Engineer: The target is the omega subunit of bacterial DNA-directed RNA polymerase: MVCLDEVTPVIKPTLEELLDQVENKYALVIATAKRARQVKDGSLPMVDIDSANPVTVALEEIATGKIRVEE

The starting nanobody, numbered sequentially like the target, is: QVQLVESGGGLVQPGGSLRLSCAASGFTVSDYLMGWFRQDPGKEREFVAALLPGGSLTAYADSVKGRFTISRDNAKNTLYLQMNNPKPEDTAVYYCARGDYGLGPKDEDYYDYWGQGTQVTVSS

Predicted starting complex, target first:
């Protein structure tokens, strides 16, 4: 018996939604990538959500003001 | 406890300028989603501009982009809306609002605290 998991579709990240709404798109992308890398590398999330995806964690941290985004 | 007090409304001529202020107390403005909305009598409240938590990210309604600028002064704990080149269509009551969550800056349902509003009238 072979149990094969299909690749779960990536949940559409909220980054696209926020990018469509904000003027400072470059700053948002940089901050998200930087924080997501920190989380991937073992930094503790500052939010309690049902996702281990580092980008999703970073976006939630930005959305709730845990991470400051300058410029 | 949490209070938002708008000021600076009044009569302005088309092509002029006006700056609205929102003095905040009970919290630090840079920690929260802060926004400006406006409402014509009998209509739904309309999004104007927002400044996301952390202070650098902004959002604008298409109808005001390039004319209005949202900003804040952390020393005064005050949010601003600079209204340049106003048009008669900008006539409305303007509300300052605070929300806890920056993902939906244009959606009024993300804002839990509201000021009393200040009237802006753009003469024709």
């Amino acid at each position: 018996m072979v149990c094969l998991d299909e690749v779960t579709p990536v949940i559409k990240p909220t980054l696209e939604e926020l990018l469509d709404q904000v003027e400072n798109k470059y700053a948002l992308v940089i901050a998200t990538a930087k924080r997501a890398r920190q989380v991937k590398d073992g930094s503790l999330p500052m939010v309690d959500i049902d996702s281990a995806n580092p980008v999703t964690v970073a976006l939630e941290e930005i959305a709730t003001g845990k991470i400051r985004v300058e410029e | 406890q949490v209070q938002l007090v708008e000021s600076g409304g009044g009569l302005v001529q088309p092509g002029g300028s006006l700056r609205l202020s929102c003095a905040a107390s009970g919290f630090t403005v840079s920690d929260y989603l802060m926004g400006w909305f406006r409402q014509d009598p009998g209509k739904e409240r309309e999004f104007v501009a927002a400044l996301l938590p952390g202070g650098s990210l902004t959002a604008y309604a298409d109808s005001v982009k390039g004319r209005f600028t949202i900003s804040r002064d952390n020393a005064k704990n005050t949010l601003y809306l600079q209204m340049n080149n106003p048009k008669p269509e900008d006539t409305a009551v303007y509300y300052c609002a605070r929300g806890d969550y920056g993902l939906g800056p244009k959606d009024e349902d993300y804002y839990d605290y509201w000021g009393q509003g200040t009237q802006v009238t753009v003469s024709s």

Analyst: Every structure and binding verdict here is computed, not measured.

Engineer: What is your best estimate of how Y101R, in the binder's CDR3, affects binding?

Analyst: It strengthens it, by this estimate. The starting design has no reliable pose, whereas Arg101 forms a salt bridge with target Glu60 and rests against Thr64. That charge pairing, unavailable to tyrosine, may anchor the loop. Arg101 carries forward.

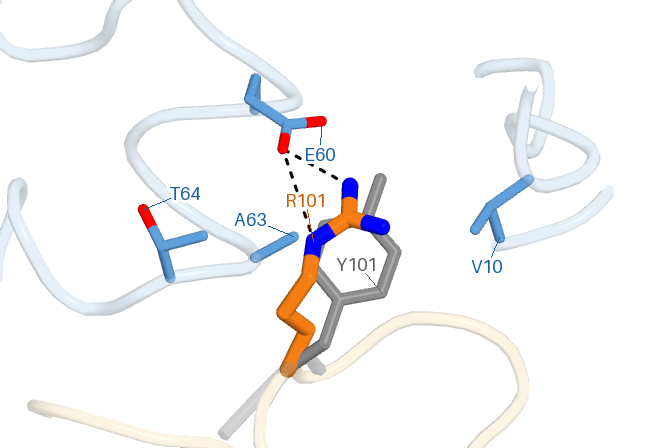
Y101R near target Glu60 and Thr64, with the old side chain gray, the new one orange and target residues blue. In every panel, a dashed line is a polar contact in that particular model; a bond that most other predictions lack is treated as absent in the text.

Engineer: How would you describe the impact of L52E, in CDR2?

Analyst: Strongly negative, most likely. Leu52 lies against target Val22, and with glutamate the model cannot place the binder confidently. Burying a charge against a hydrophobic side chain is probably too costly. Leu52 stays.

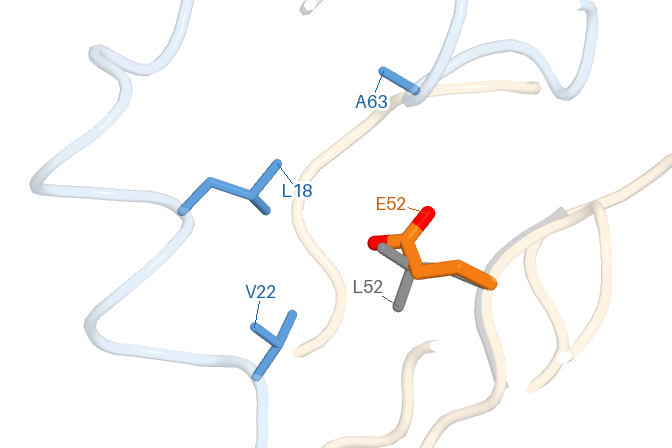
L52E overlaid on the earlier pose, near target Leu18, Val22 and Ala63.

Engineer: Is binding lost with L57S/P105D, in CDR2 and CDR3?

Analyst: Yes, predicted binding declines sharply, and the pose becomes uncertain. Leu57 covers target Leu28 and Val69, while Pro105 meets Leu18 and Gln21. Both substitutions replace nonpolar packing surfaces with polar groups, so either could be responsible. Neither is kept.

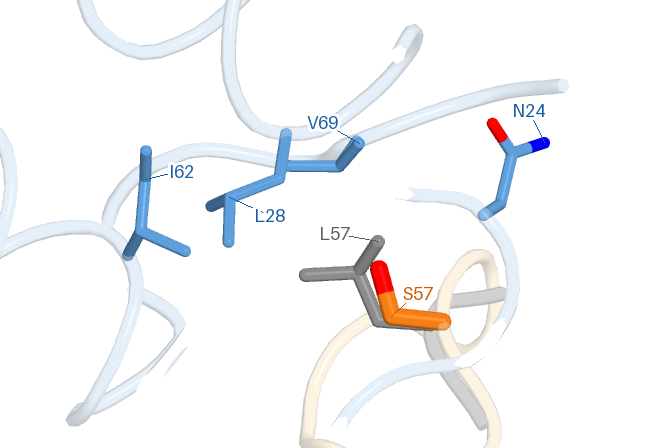
L57S overlaid on the earlier pose, near target Leu28 and Val69.

Engineer: Should G55L, in CDR2, be considered a downgrade from the best design so far?

Analyst: Yes, a large predicted downgrade, with no dependable pose. Gly55 only grazes target Arg68 and Val69. Leucine may not fit there, or the loop may need a backbone shape that favors glycine. Gly55 remains.

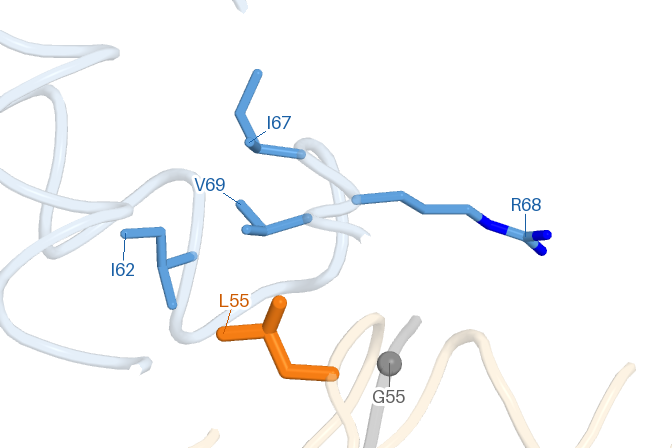
G55L near target Arg68 and Val69.

Engineer: Does L52I/R101Y bring about stronger binding than the best design so far?

Analyst: No, modelled binding weakens and the pose is unresolved. Tyrosine gives up the salt bridge to target Glu60, while isoleucine changes the shape presented to Val22. Reversing the earlier gain could suffice, so isoleucine cannot be judged separately. Both are dropped.

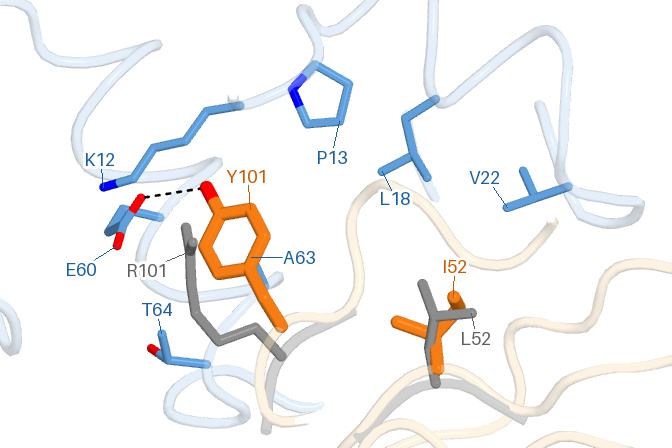
L52I/R101Y near target Val22, Glu60 and Thr64.

Engineer: How does G102Y, in CDR3, affect the thermodynamic favorability of binding?

Analyst: It goes down in the prediction. Gly102 makes a backbone-to-backbone hydrogen bond with Ala63 on a target helix, and tyrosine leaves no convincing pose. Such a close approach may leave little room for a ring. Gly102 stays.

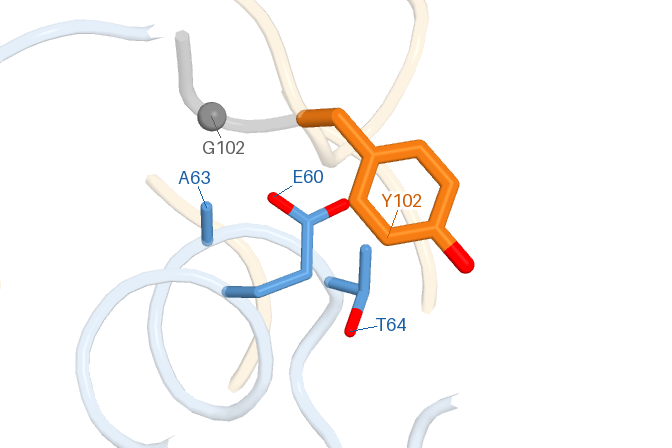
G102Y overlaid on the earlier pose, near target Ala63 and Thr64.

Engineer: Would you estimate that G102L strengthens, weakens or preserves binding?

Analyst: It weakens it greatly, by this estimate, again without a settled pose. The backbone bond to target Ala63 seems to need glycine's small size or flexibility, so glycine is kept. The contacts don't explain why leucine fares worse than tyrosine.

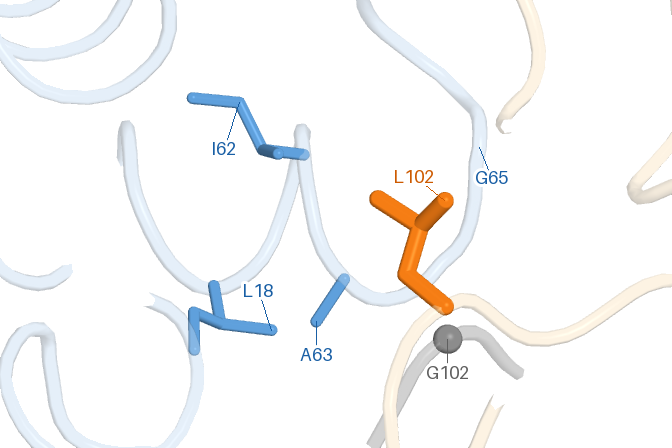
G102L near target Leu18, Ile62 and Ala63.

Engineer: What is the impact of R101S/G104R, both in CDR3?

Analyst: Positive, most likely. Ser101 loses the Glu60 salt bridge and only skims target Ala63 and Thr64. But where Gly104 merely brushed Gln21, Arg104 leans on target Pro13. Binder Pro53 also gains contact with Ala63, and Leu103 with Leu59. The added packing may outweigh the lost bridge, though neither substitution is isolated. Both carry forward.

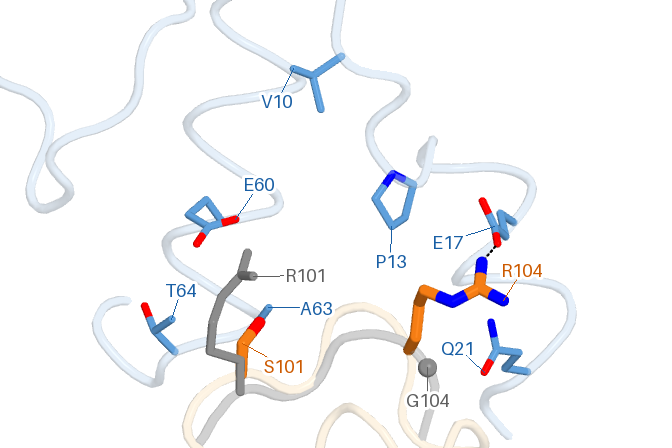
R101S/G104R near target Pro13, Gln21, Glu60 and Thr64.

Engineer: Is binding lost with S56G/S101R, in CDR2 and CDR3?

Analyst: No, the model shows a gain. Gly56 keeps the backbone hydrogen bond to target Asn24 but loses serine's bond to the Val69 backbone. Arg101 regains Glu60 and hydrogen-bonds to the backbone of target Ile11. Binder Leu103 trades Leu59 and Ala63 for Ile11, and Pro105 leaves Leu18. The restored bridge plausibly helps, but credit belongs to the pair, and both are kept.

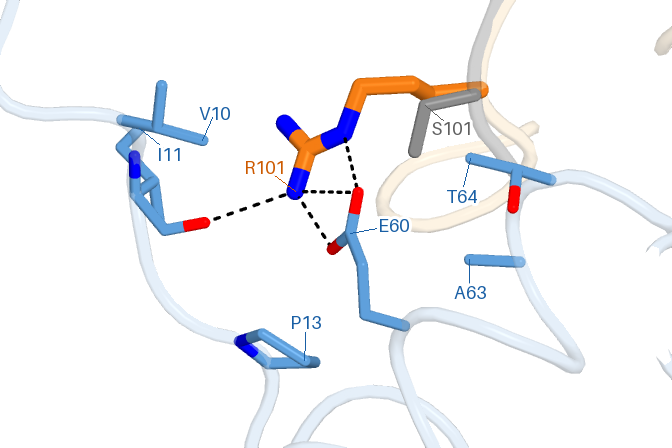
S101R near target Ile11, Glu60 and Thr64.

Engineer: Is the L103I variant, in CDR3, a downgrade?

Analyst: No, a predicted upgrade. Leu103 touches target Ile11 and Pro13, with a backbone hydrogen bond to Gln21. Isoleucine loses that bond but keeps both contacts and adds Ala63. Branching nearer the backbone seems to suit this nonpolar patch. Ile103 carries forward.

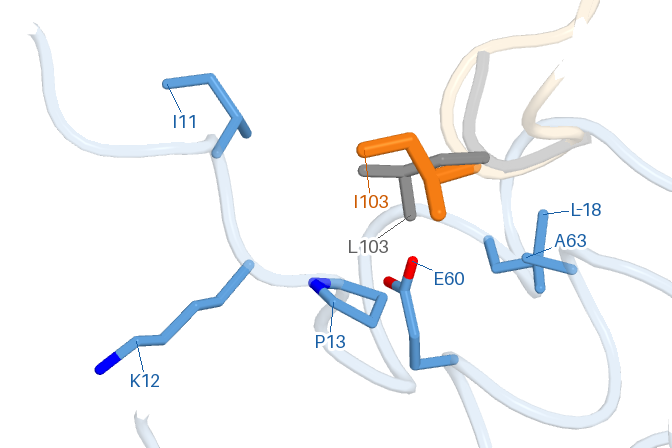
L103I near target Ile11, Pro13 and Ala63.

Engineer: Does Y110H, in CDR3, bring about stronger binding?

Analyst: No, computed binding weakens. Tyr110 makes slight contact with target Ile11, and histidine makes no lasting contact. Binder Ile103 also loses its packing against Ala63, and Arg104 against Glu17, suggesting that tyrosine supports the loop's shape. It stays.

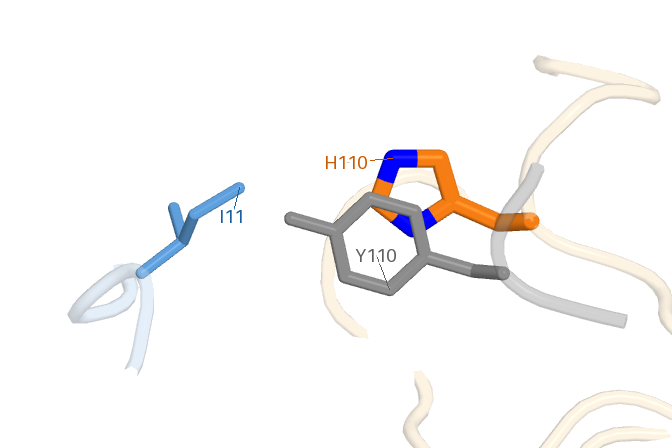
Y110H near target Ile11.

Engineer: How does S30D, in CDR1, affect the favorability of binding?

Analyst: It goes up in the prediction. Ser30 has no consistent partner, but aspartate forms a salt bridge with Arg68 in a target loop. A complementary charge apparently puts an idle position to use. Asp30 is kept.

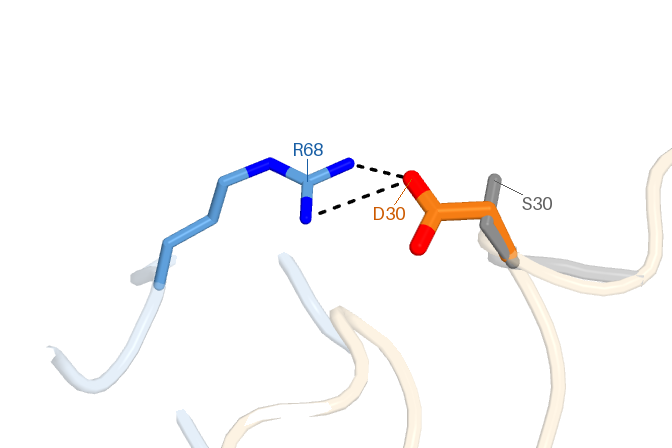
S30D near target Arg68.

Engineer: Next door, does D31A strengthen, weaken or preserve binding?

Analyst: It roughly preserves it, by this estimate. Aspartate and alanine both just graze target Thr64, so this charge seems to contribute little. With no clear gain, Asp31 stays.

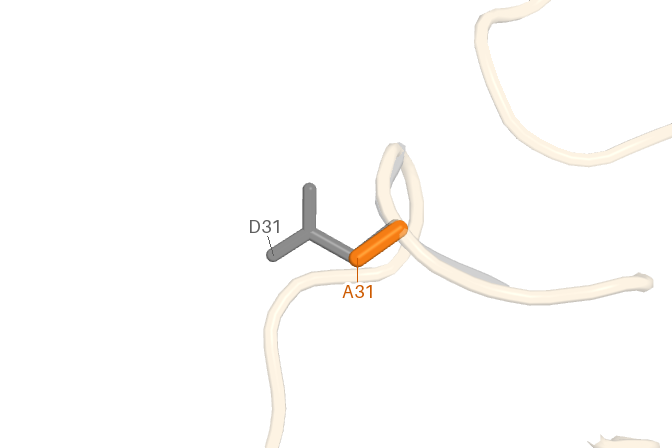
D31A, with no target residue close enough to be drawn.

Engineer: How would you describe the impact of P53N, in CDR2?

Analyst: Very negative, most likely. Pro53 nestles against target Ala63 and Thr64, and asparagine yields no trustworthy pose. Proline probably supplies both a nonpolar surface and a rigid backbone, which asparagine lacks. Pro53 remains.

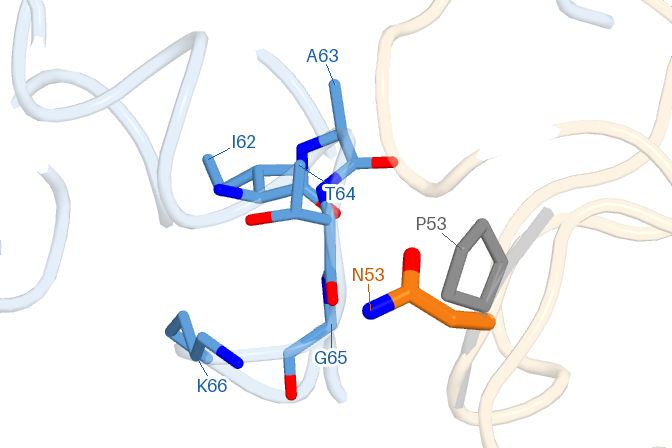
P53N overlaid on the earlier pose, near target Ala63 and Thr64.

Engineer: Is binding lost with G56W/R101I, in CDR2 and CDR3?

Analyst: Yes, expected binding falls steeply, and the binder's placement is uncertain. Tryptophan adds bulk where Gly56 lightly meets target Asn24, Val69 and Glu71. Isoleucine cannot reproduce Arg101's bonds to Glu60 and the Ile11 backbone. Either could hurt, and both are dropped.

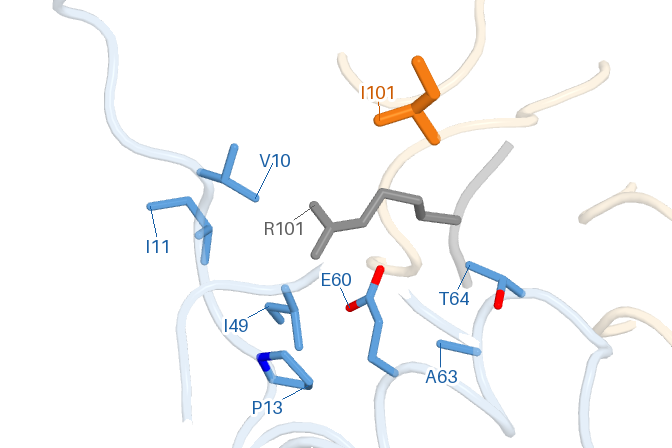
R101I overlaid on the earlier pose, near target Ile11, Glu60 and Thr64.

Engineer: Should T58S, in CDR2, be considered a downgrade?

Analyst: Yes, a large predicted downgrade. Serine keeps the backbone pairing with target Glu23 but loses threonine's hydrogen bonds to Asn24, and binder Arg101 slips off Thr64. Both residues have a hydroxyl, so threonine's methyl may hold the bonding geometry in place. Thr58 stays.

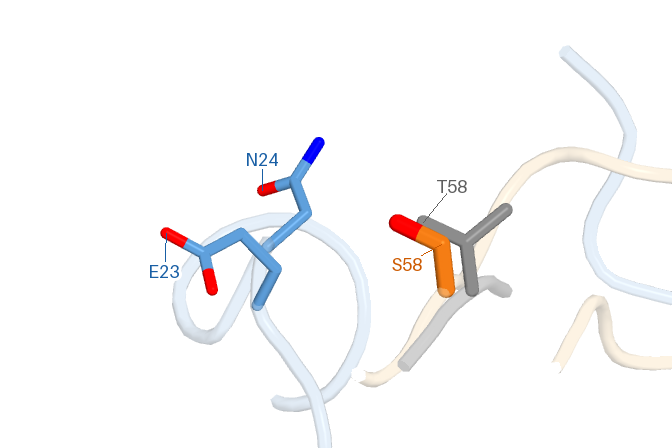
T58S near target Glu23 and Asn24.

Engineer: Does G56L, in CDR2, give stronger binding than the best design so far?

Analyst: No, modelled binding is much weaker, with no firm pose. Serine and glycine both fit here, while leucine and the tryptophan-containing variant fare badly. That suggests limited room beside target Asn24, Val69 and Glu71. Gly56 is kept.

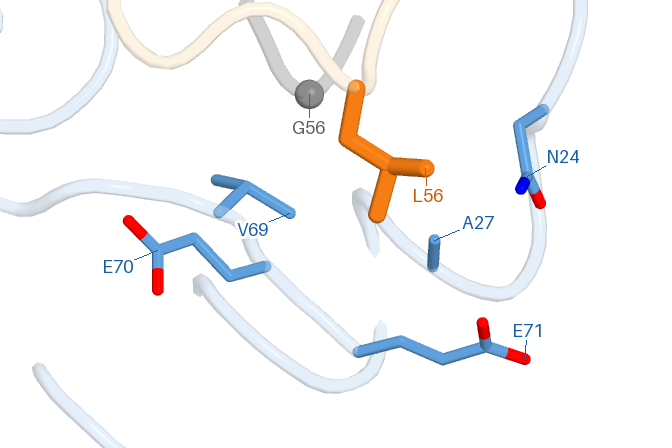
G56L near target Asn24, Val69 and Glu71.

Engineer: Which design is best overall?

Analyst: The one carrying S30D/S56G/Y101R/L103I/G104R, which has a confident interface and is predicted to bind far better than the start: QVQLVESGGGLVQPGGSLRLSCAASGFTVDDYLMGWFRQDPGKEREFVAALLPGGGLTAYADSVKGRFTISRDNAKNTLYLQMNNPKPEDTAVYYCARGDRGIRPKDEDYYDYWGQGTQVTVSS

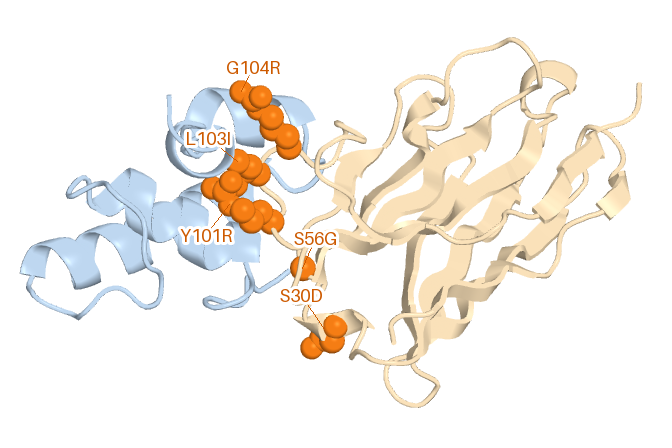
The final complex, with the target pale blue, the binder pale orange and side chains that differ from the start as orange spheres.

Engineer: What does this target want from a binder?

Analyst: The predictions favor nonpolar packing flanked by complementary charges. Binder Leu52 covers target Val22, Pro53 meets Ala63 and Thr64, Leu57 covers Leu28 and Val69, and Ile103 fits against Ile11, Pro13 and Ala63, with Pro105 resting on Gln21. In the final model, binder Asp30 pairs with Arg68, Arg101 with Glu60, Arg104 with Glu17 and framework Lys65 with Glu23.

They also favor threonine at binder position 58 for hydrogen bonding to target Asn24, glycine at 102 for the backbone bond to Ala63, and tyrosine at 110, probably for loop support. They argue against bulky side chains at binder positions 55, 56 and 102, and against charged or polar replacements at 52 and 53, with the same caution for 57 and 105, which change only together.